Design review of a minibinder against a RidA family protein

Target, a RidA family protein from a SAR202 cluster bacterium: MGSLLARHERQSRKTGLRCRPGGCGLRRKLGGKGDAAAQTRQALQNIGLVLVGAGADFSNVVEFTTYVVGRSSIQGNIDSRGDVYPHMYPDGDFPPSTLLVVAGLVSEDYLVEIKAMAALP

Starting minibinder, 66 residues: RRRWLTIRSAFVIDEDDDDPDVGIAYVEYTLEDDEAIRRGTITFRVNARGERVDDAKETEEVERRR

A model of the two together, with the target as the first chain:
């Protein structure tokens, strides 16, 4: 079948939240309003899911283009990449990345959009 | 036979769920090979940890090459 996410069947389970030592603090805002670092992390996670669905991974990415809203968003994007890139690229072979500062994205809440181009076998 | 996949990640926060930190991921892609260009969108719900919690919905348009 042609679905890019068909290979990632997810067991659907509804679970109630219970607060235990070490458990309640693990929730975080998805994509975070005003939080370029959180938005960067989520955008990269989404790209990873699509790559896996296509039978690929981050090693197939040949370039990234990152759009951030306002210069104040640059540091959050850089910091988040520093946190996640070692897991995405354990050998340190990341592709070239271009960062552009733009006046806005489709919603006022968006501070980051990431485009990835990958070469598949 | 090389194929090219372009992904643009966009994200929308949706707080209509029982979990106030749930969002909707919206991803656009183009997958191109010698026979076709496939363009589509994928949407799925994610929890506060960025994990997919629903089946993804995907729409895809196929344009065949001559």
């Amino acid at each position: 079948m042609g679905s890019l996410l068909a290979r990632h069947e997810r067991q659907s389970r509804k679970t109630g939240l219970r607060c235990r030592p070490g458990g309640c603090g693990l929730r975080r805002k998805l994509g975070g309003k005003g939080d370029a670092a959180a938005q960067t992390r989520q955008a990269l996670q989404n790209i990873g899911l699509v790559l896996v669905g296509a039978g690929a991974d981050f090693s197939n990415v040949v370039e990234f283009t990152t759009y951030v809203v306002g210069r104040s968003s640059i540091q959050g994007n850089i910091d988040s990449r520093g946190d996640v890139y070692p897991h995405m690229y354990p050998d340190g072979d990341f592709p070239p990345s271009t960062l552009l500062v733009v006046a806005g994205l489709v919603s006022e809440d968006y501070l980051v959009e990431i485009k990835a181009m990958a070469a598949l076998p | 036979r090389r194929r090219w996949l372009t992904i643009r990640s966009a994200f929308v926060i949706d707080e209509d769920d029982d979990d106030p930190d749930v969002g909707i991921a919206y991803v656009e892609y183009t997958l191109e090979d010698d026979e076709a260009i496939r363009r589509g969108t994928i949407t799925f719900r994610v929890n506060a940890r960025g994990e997919r919690v629903d089946d993804a919905k995907e729409t895809e348009e196929v344009e065949r090459r001559r």

The site comprised a target strand (Val112 to Leu120), a neighbouring helix (Gln39 to Ala54) and loops around Leu30 and Tyr110. The starting binder paired its first strand with the target strand through backbone hydrogen bonds and laid side chains from several strands against the helix. None of these binders was made or assayed, and all structures and binding effects were computed.

Each candidate carried two binder edits and was compared with the parent, the best design up to that point.

1. The edits p.Ile7Val and p.Ile13Val shortened two side chains. Ile7, in the first strand, had rested against target Ile47, Val50 and Leu51, and Ile13, in the following loop, against target Gly32. Predicted binding was about the same, and the parent stayed. Val7 lost target Leu51 but kept its backbone bond to target Ala116, while Val13 added target Gly31. Slightly smaller aliphatic residues appeared tolerable.

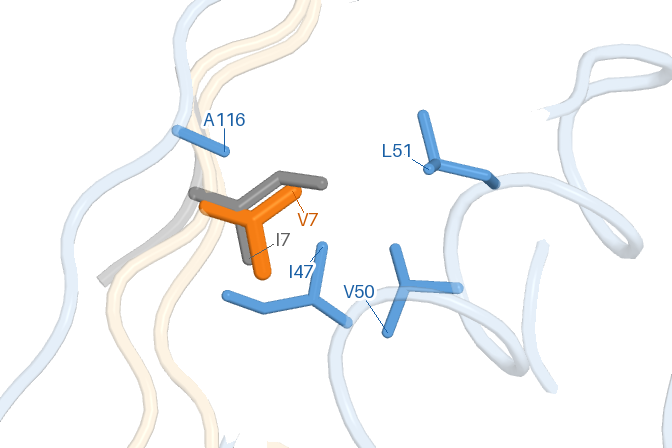
Edit p.Ile7Val beside target Ile47, Val50 and Leu51, with the old side chain gray, the new one orange and target residues blue. Only one of the repeated predictions is pictured each time, with dashes for its possible hydrogen bonds; the text goes by what most predictions agree on, which may be fewer bonds.

2. This candidate combined p.Glu15Gln, at a loop position without steady contact, and p.Tyr29Leu, where the second-strand tyrosine had touched target Leu4. Expected affinity hardly moved, and neither edit was kept. In a shifted pose, Gln15 hydrogen-bonded to the backbone of target Lys29 and Leu29 met target Leu5. Contacts lost by binder Ala56 and Glu58 may have offset these gains.

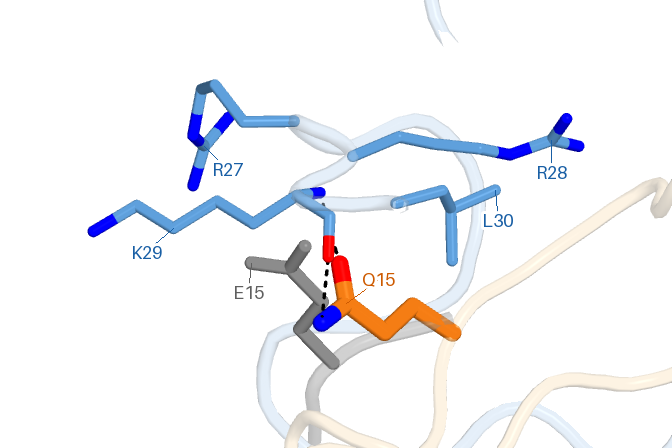
Edit p.Glu15Gln near target Arg27 to Leu30, with the old binder overlaid on the new pose.

3. Two loops changed through p.Ile13Gly and p.Ala56Pro. Ile13 had contacted target Gly32, and Ala56 target Leu5. The pair was expected to enhance affinity, and this candidate became the parent. Gly13 formed a backbone hydrogen bond with target Gly31, binder Ala10 reached target Glu113, and binder Val12 reached target Lys33 and Gln39. Pro56 had no steady contact. Removing the branched side chain may have let the first loop settle closer, or proline may have stiffened its own loop; neither edit was tried alone.

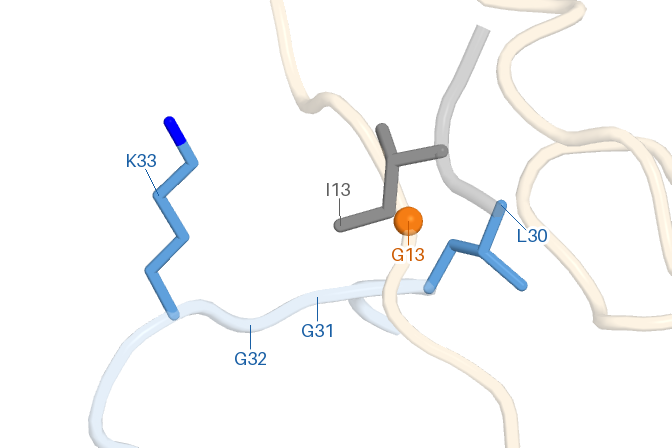
Edit p.Ile13Gly beside target Leu30, Gly31, Gly32 and Lys33.

4. The edit p.Ala25Val enlarged a second-strand residue that had grazed target Asn46, and p.Val53Ala trimmed a loop residue with no steady contact. Predicted binding was weaker, so both were dropped. Val25 pressed against target Asn46, but binder Gly13 lost its bond to target Gly31 and binder Val12 left target Gln39. Extra bulk over the helix may have unseated that loop.

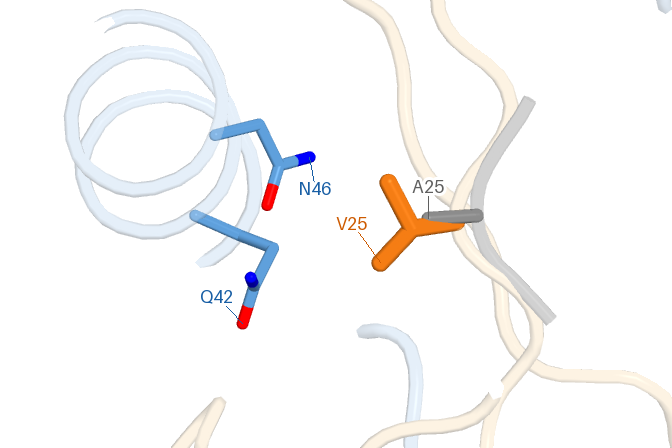
Edit p.Ala25Val near target Gln42 and Asn46, with the old binder overlaid on the new pose.

5. Here p.Arg8Tyr replaced a first-strand residue lying against target Lys115, and p.Asp17Glu lengthened a loop residue that had brushed target Lys29. With predicted affinity essentially unchanged, the parent stood. Tyr8 still lay against target Lys115, and Glu17 had no lasting partner. A ring could apparently cover the lysine's aliphatic stem about as well as arginine had.

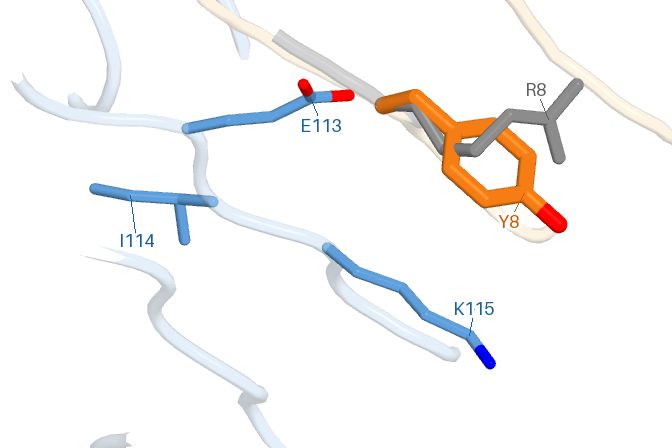
Edit p.Arg8Tyr beside target Glu113, Ile114 and Lys115.

6. The candidate carried p.Leu5Met and p.Gly23Tyr. In the first strand, Leu5 had touched target Leu120 and paired with the backbone of target Ala118; in the second, Gly23 had just reached target Leu30. The edits were expected to reduce affinity and were discarded. Met5 added target Val50 and Ala54, and Tyr23 covered target Leu30, but the pose shifted and binder Val22 and Val46 lost that leucine. The tyrosine may have crowded out existing packing.

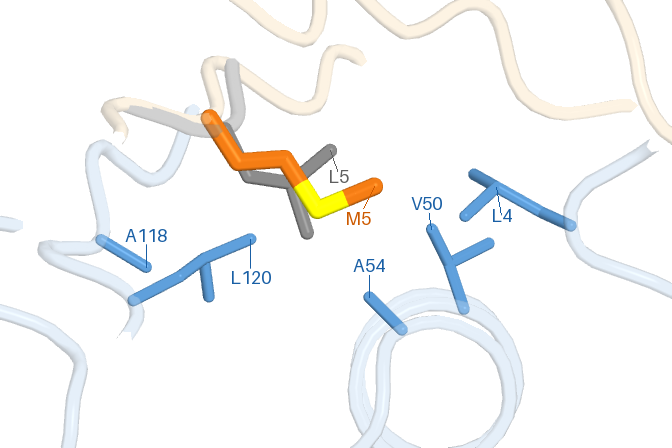
Edit p.Leu5Met near target Val50, Ala54 and Leu120, with the old binder overlaid on the new pose.

7. Both p.Val53Phe and p.Asp55Thr fell in a loop, where Val53 had lacked steady contact and Asp55 had skimmed target Ser3. Predicted binding stayed level, and the parent was retained. Phe53 found no partner and Thr55 only grazed target Glu9, suggesting that these positions contributed little to the interface.

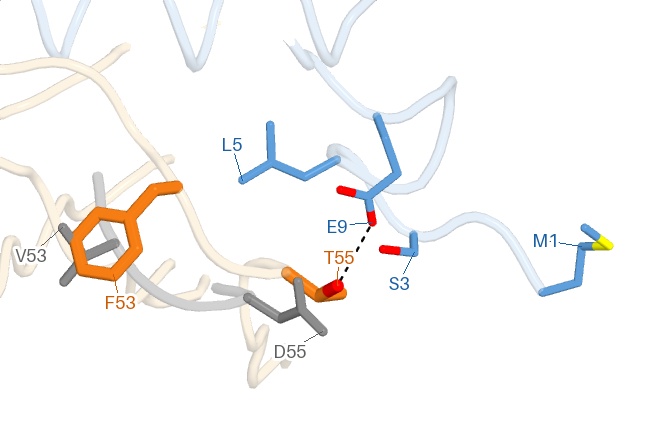
Edits p.Asp55Thr and p.Val53Phe with target Met1, Ser3, Leu5 and Glu9.

8. The adjacent edits p.Val12Ala and p.Gly13Pro altered the first loop. Val12 had touched target Lys33, Gln39, Asp109 and Tyr110, and Gly13 had bonded to target Gly31. Little change in affinity was expected, and neither was adopted. Ala12 kept target Asp109 and Tyr110. Pro13, which has no amide hydrogen, lost the bond but rested on target Gly32 and Lys33, so packing could apparently substitute for it.

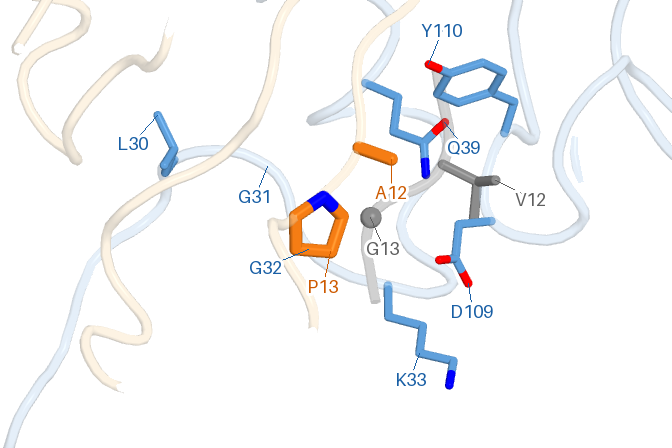
Edits p.Val12Ala and p.Gly13Pro among target Leu30 to Lys33, Gln39, Asp109 and Tyr110.

9. The first strand received p.Thr6Ile and p.Ser9Tyr. Thr6 had touched target Lys115, while Ser9 had nestled against target Ala43 and Ile47, hydrogen-bonding to the backbones of target Ala43 and Ile114. Predicted binding was far weaker, and the parent stayed. Ile6 added target Met117. Tyr9 exchanged the bond to target Ala43 for one to target Asn46, the pose shifted, and binder Val12 lost much of its packing. The ring was probably too large for the space between helix and strand, though its effect was not isolated.

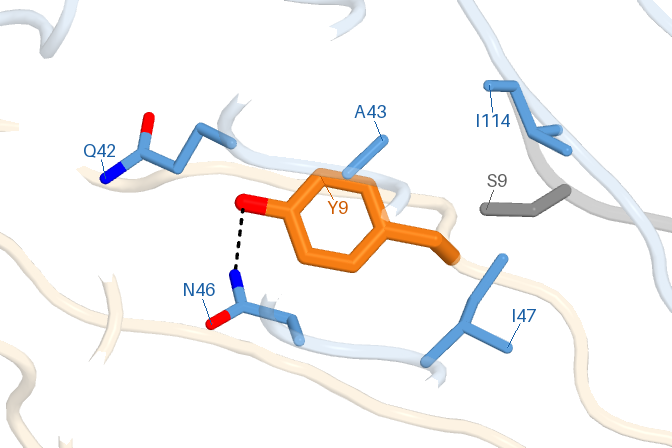
Edit p.Ser9Tyr among target Ala43, Asn46, Ile47 and Ile114.

10. This candidate paired p.Arg8His with p.Gly50Ile. Arg8 had lain on target Lys115, and the loop backbone at Gly50 had hydrogen-bonded to target Gln42 and Gln45. Expected affinity fell, and the edits were set aside. His8 kept target Lys115 and bonded to target Glu113, whereas Ile50 lost contact in a shifted pose. Since position 8 had accepted tyrosine, the likelier cause was a branched residue distorting the glycine loop.

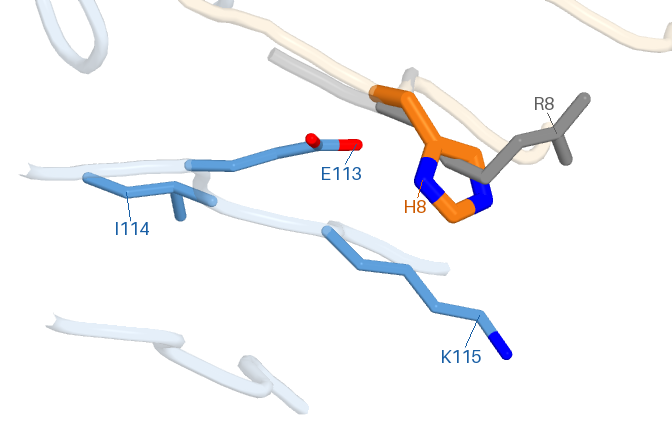
Edit p.Arg8His beside target Glu113, Ile114 and Lys115.

11. The edits p.Thr6Lys and p.Ile7Tyr replaced strand neighbours, of which Thr6 had met target Lys115 and Ile7 had met target Ile47, Val50 and Leu51. They were expected to reduce affinity greatly and were not kept. The complex could not be modelled reliably, leaving the new contacts unknown. Tyrosine may have overfilled the aliphatic patch, and Lys6 may have repelled target Lys115.

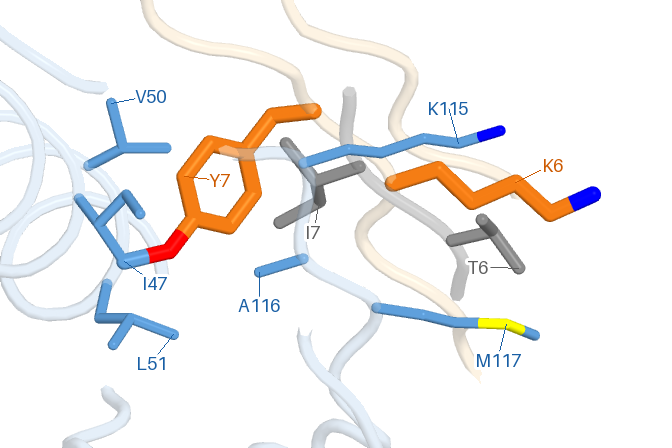
Edits p.Ile7Tyr and p.Thr6Lys with target Ile47, Val50, Leu51 and Lys115 to Met117.

12. The loop edits were p.Phe11Asn, where the ring had touched target Leu30 and Gln42, and p.Asp54Ile, at a position without steady contact. Predicted binding was much weaker, leaving the parent in place. Asn11 hydrogen-bonded to target Gln42 and Asn46, and Ile54 remained unengaged. The pose shifted, and binder Arg3 and Gly13 lost their bonds to target Pro121 and Gly31, respectively. Polar bonds, which compete with water, probably could not replace the ring's hydrophobic packing.

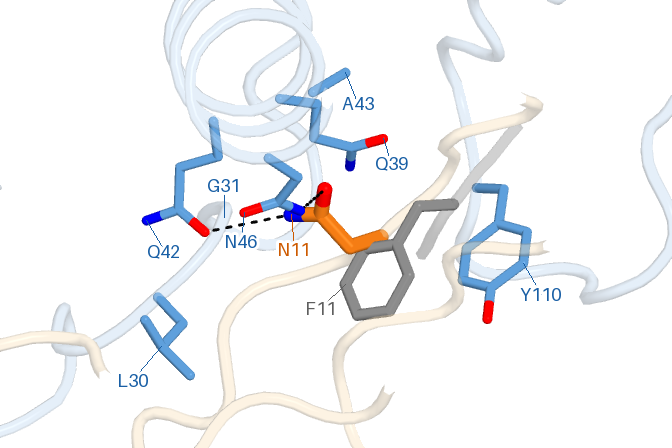
Edit p.Phe11Asn among target Leu30, Gln42, Asn46 and Tyr110.

13. Within one loop, p.Arg49Val replaced a residue touching target Arg27, and p.Gly50Gln replaced the glycine bonded to target Gln42 and Gln45. The pair was expected to reduce affinity and was dropped. Neither new residue held a steady contact. As in candidate 10, the backbone bonds vanished with the glycine, suggesting that they depended on its conformational freedom.

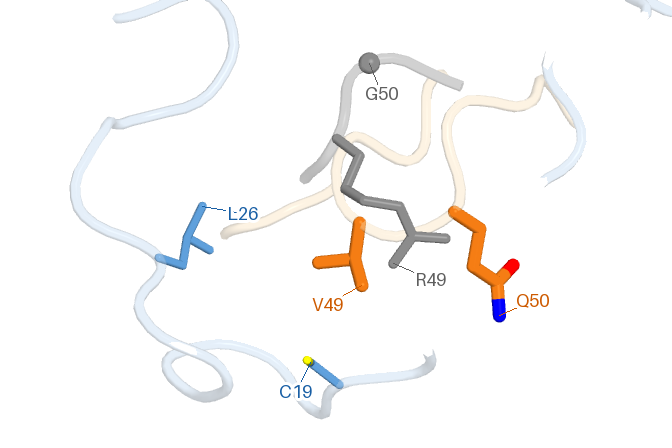
Edits p.Arg49Val and p.Gly50Gln with target Cys19 and Leu26, the old binder overlaid on the new pose.

14. The edits p.Arg3Gln and p.Ser9Arg lay at opposite ends of the paired strand. Arg3 had bonded to the backbones of target Leu120 and Pro121, and Ser9 to those of target Ala43 and Ile114. Predicted affinity dropped sharply, and the parent remained. Gln3 kept target Leu120 but lost the bond to the proline, while Arg9 merely brushed target Glu113 and Ile114 in a shifted pose. Together with candidate 9, this suggested that position 9 had little room.

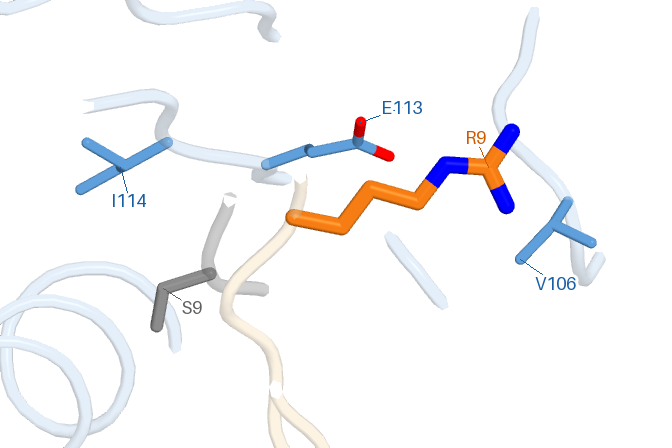
Edit p.Ser9Arg near target Val106, Glu113 and Ile114, with the old binder overlaid on the new pose.

15. Here p.Phe44Gln replaced a fourth-strand ring resting on target Asn46 and Leu49, and p.Glu51Tyr changed a loop residue that had grazed target Gln45. Weaker binding was predicted, so neither was carried forward. Both new residues lacked steady contact, the pose moved, and binder Val27 and Ile42 left target Val50. Losing the ring probably loosened the hydrophobic cover over the helix, although Tyr51 may have contributed.

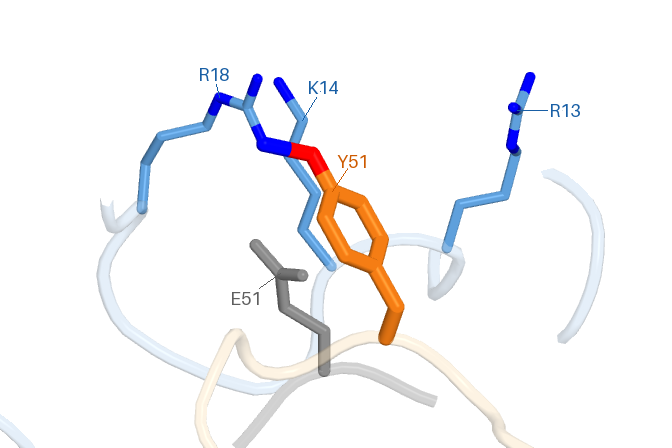
Edit p.Glu51Tyr with target Arg13, Lys14 and Arg18, the old binder overlaid on the new pose.

16. The edits p.Ala48Glu and p.Arg49Glu made a loop more acidic. Ala48 had skimmed target Arg28, Lys29 and Leu30, and Arg49 had touched target Arg27. Predicted binding was similar, and the parent stood. The pose shifted, with Glu48 forming a salt bridge to target Arg27 and Glu49 grazing target Gln45. The bridge may only have repaid the lost arginine contact and the cost of shedding water.

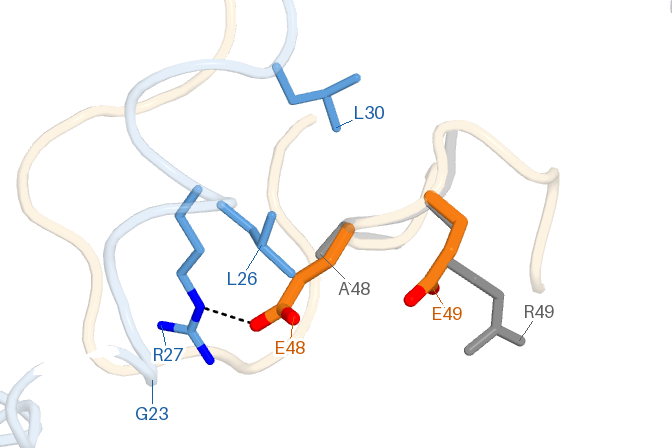
Edits p.Arg49Glu and p.Ala48Glu near target Leu26, Arg27 and Leu30, with the old binder overlaid on the new pose.

17. The edits p.Glu58Val, in the fifth strand, and p.Arg65Leu, near the C terminus, replaced charged residues that had no steady target contact in the parent. They were expected to enhance affinity, and both were kept. The pose shifted and binder Val22 lost target Leu30, but neither new residue engaged the target. The contacts did not explain the gain.

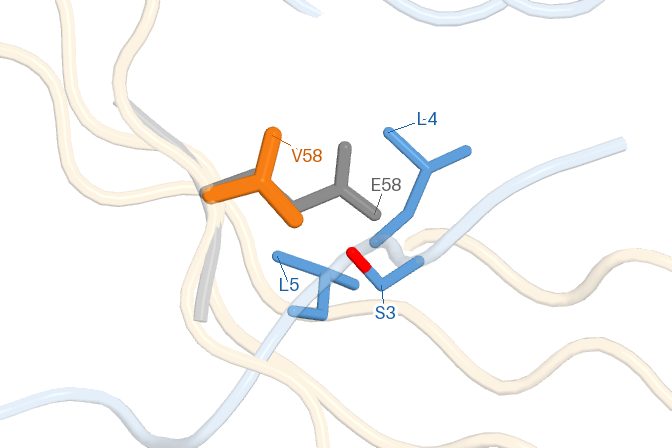
Edit p.Glu58Val with target Ser3, Leu4 and Leu5, the old binder overlaid on the new pose.

Candidate 17 was the best overall, carrying p.Ile13Gly, p.Ala56Pro, p.Glu58Val and p.Arg65Leu. Its interface was modelled with confidence, and its predicted binding was far stronger than that of the starting design.

Final sequence: RRRWLTIRSAFVGDEDDDDPDVGIAYVEYTLEDDEAIRRGTITFRVNARGERVDDPKVTEEVERLR

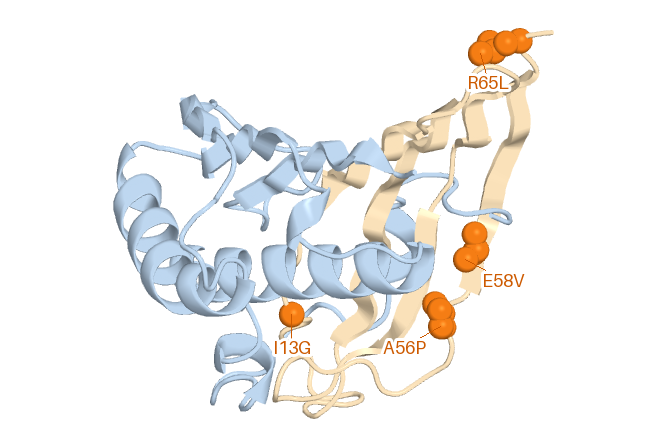
The final complex, with the target pale blue, the binder pale orange and side chains that differed from the start as orange spheres.

Because edits came in pairs, preferences at single positions remained inferences. The predictions favored a binder strand, Arg3 to Ser9, paired with target Ile114 to Leu120, with isoleucine or valine at position 7 and a small hydrogen-bonding serine at position 9. They also favored hydrophobic rings at binder Phe11, against target Leu30 and Gln42, and at binder Phe44, against target Asn46 and Leu49. Glycine suited binder position 50, whose backbone bonded to the helix. Glycine or proline served at position 13, and arginine or tyrosine at position 8.

The predictions disfavored bulky residues at binder position 9, polar replacements for either phenylalanine, loss of Gly50, and Lys6 combined with Tyr7. Added bulk at positions 23 and 25 was also suspect. New hydrogen bonds or salt bridges brought no predicted benefit when they came at the expense of packing on the target's helix and loops.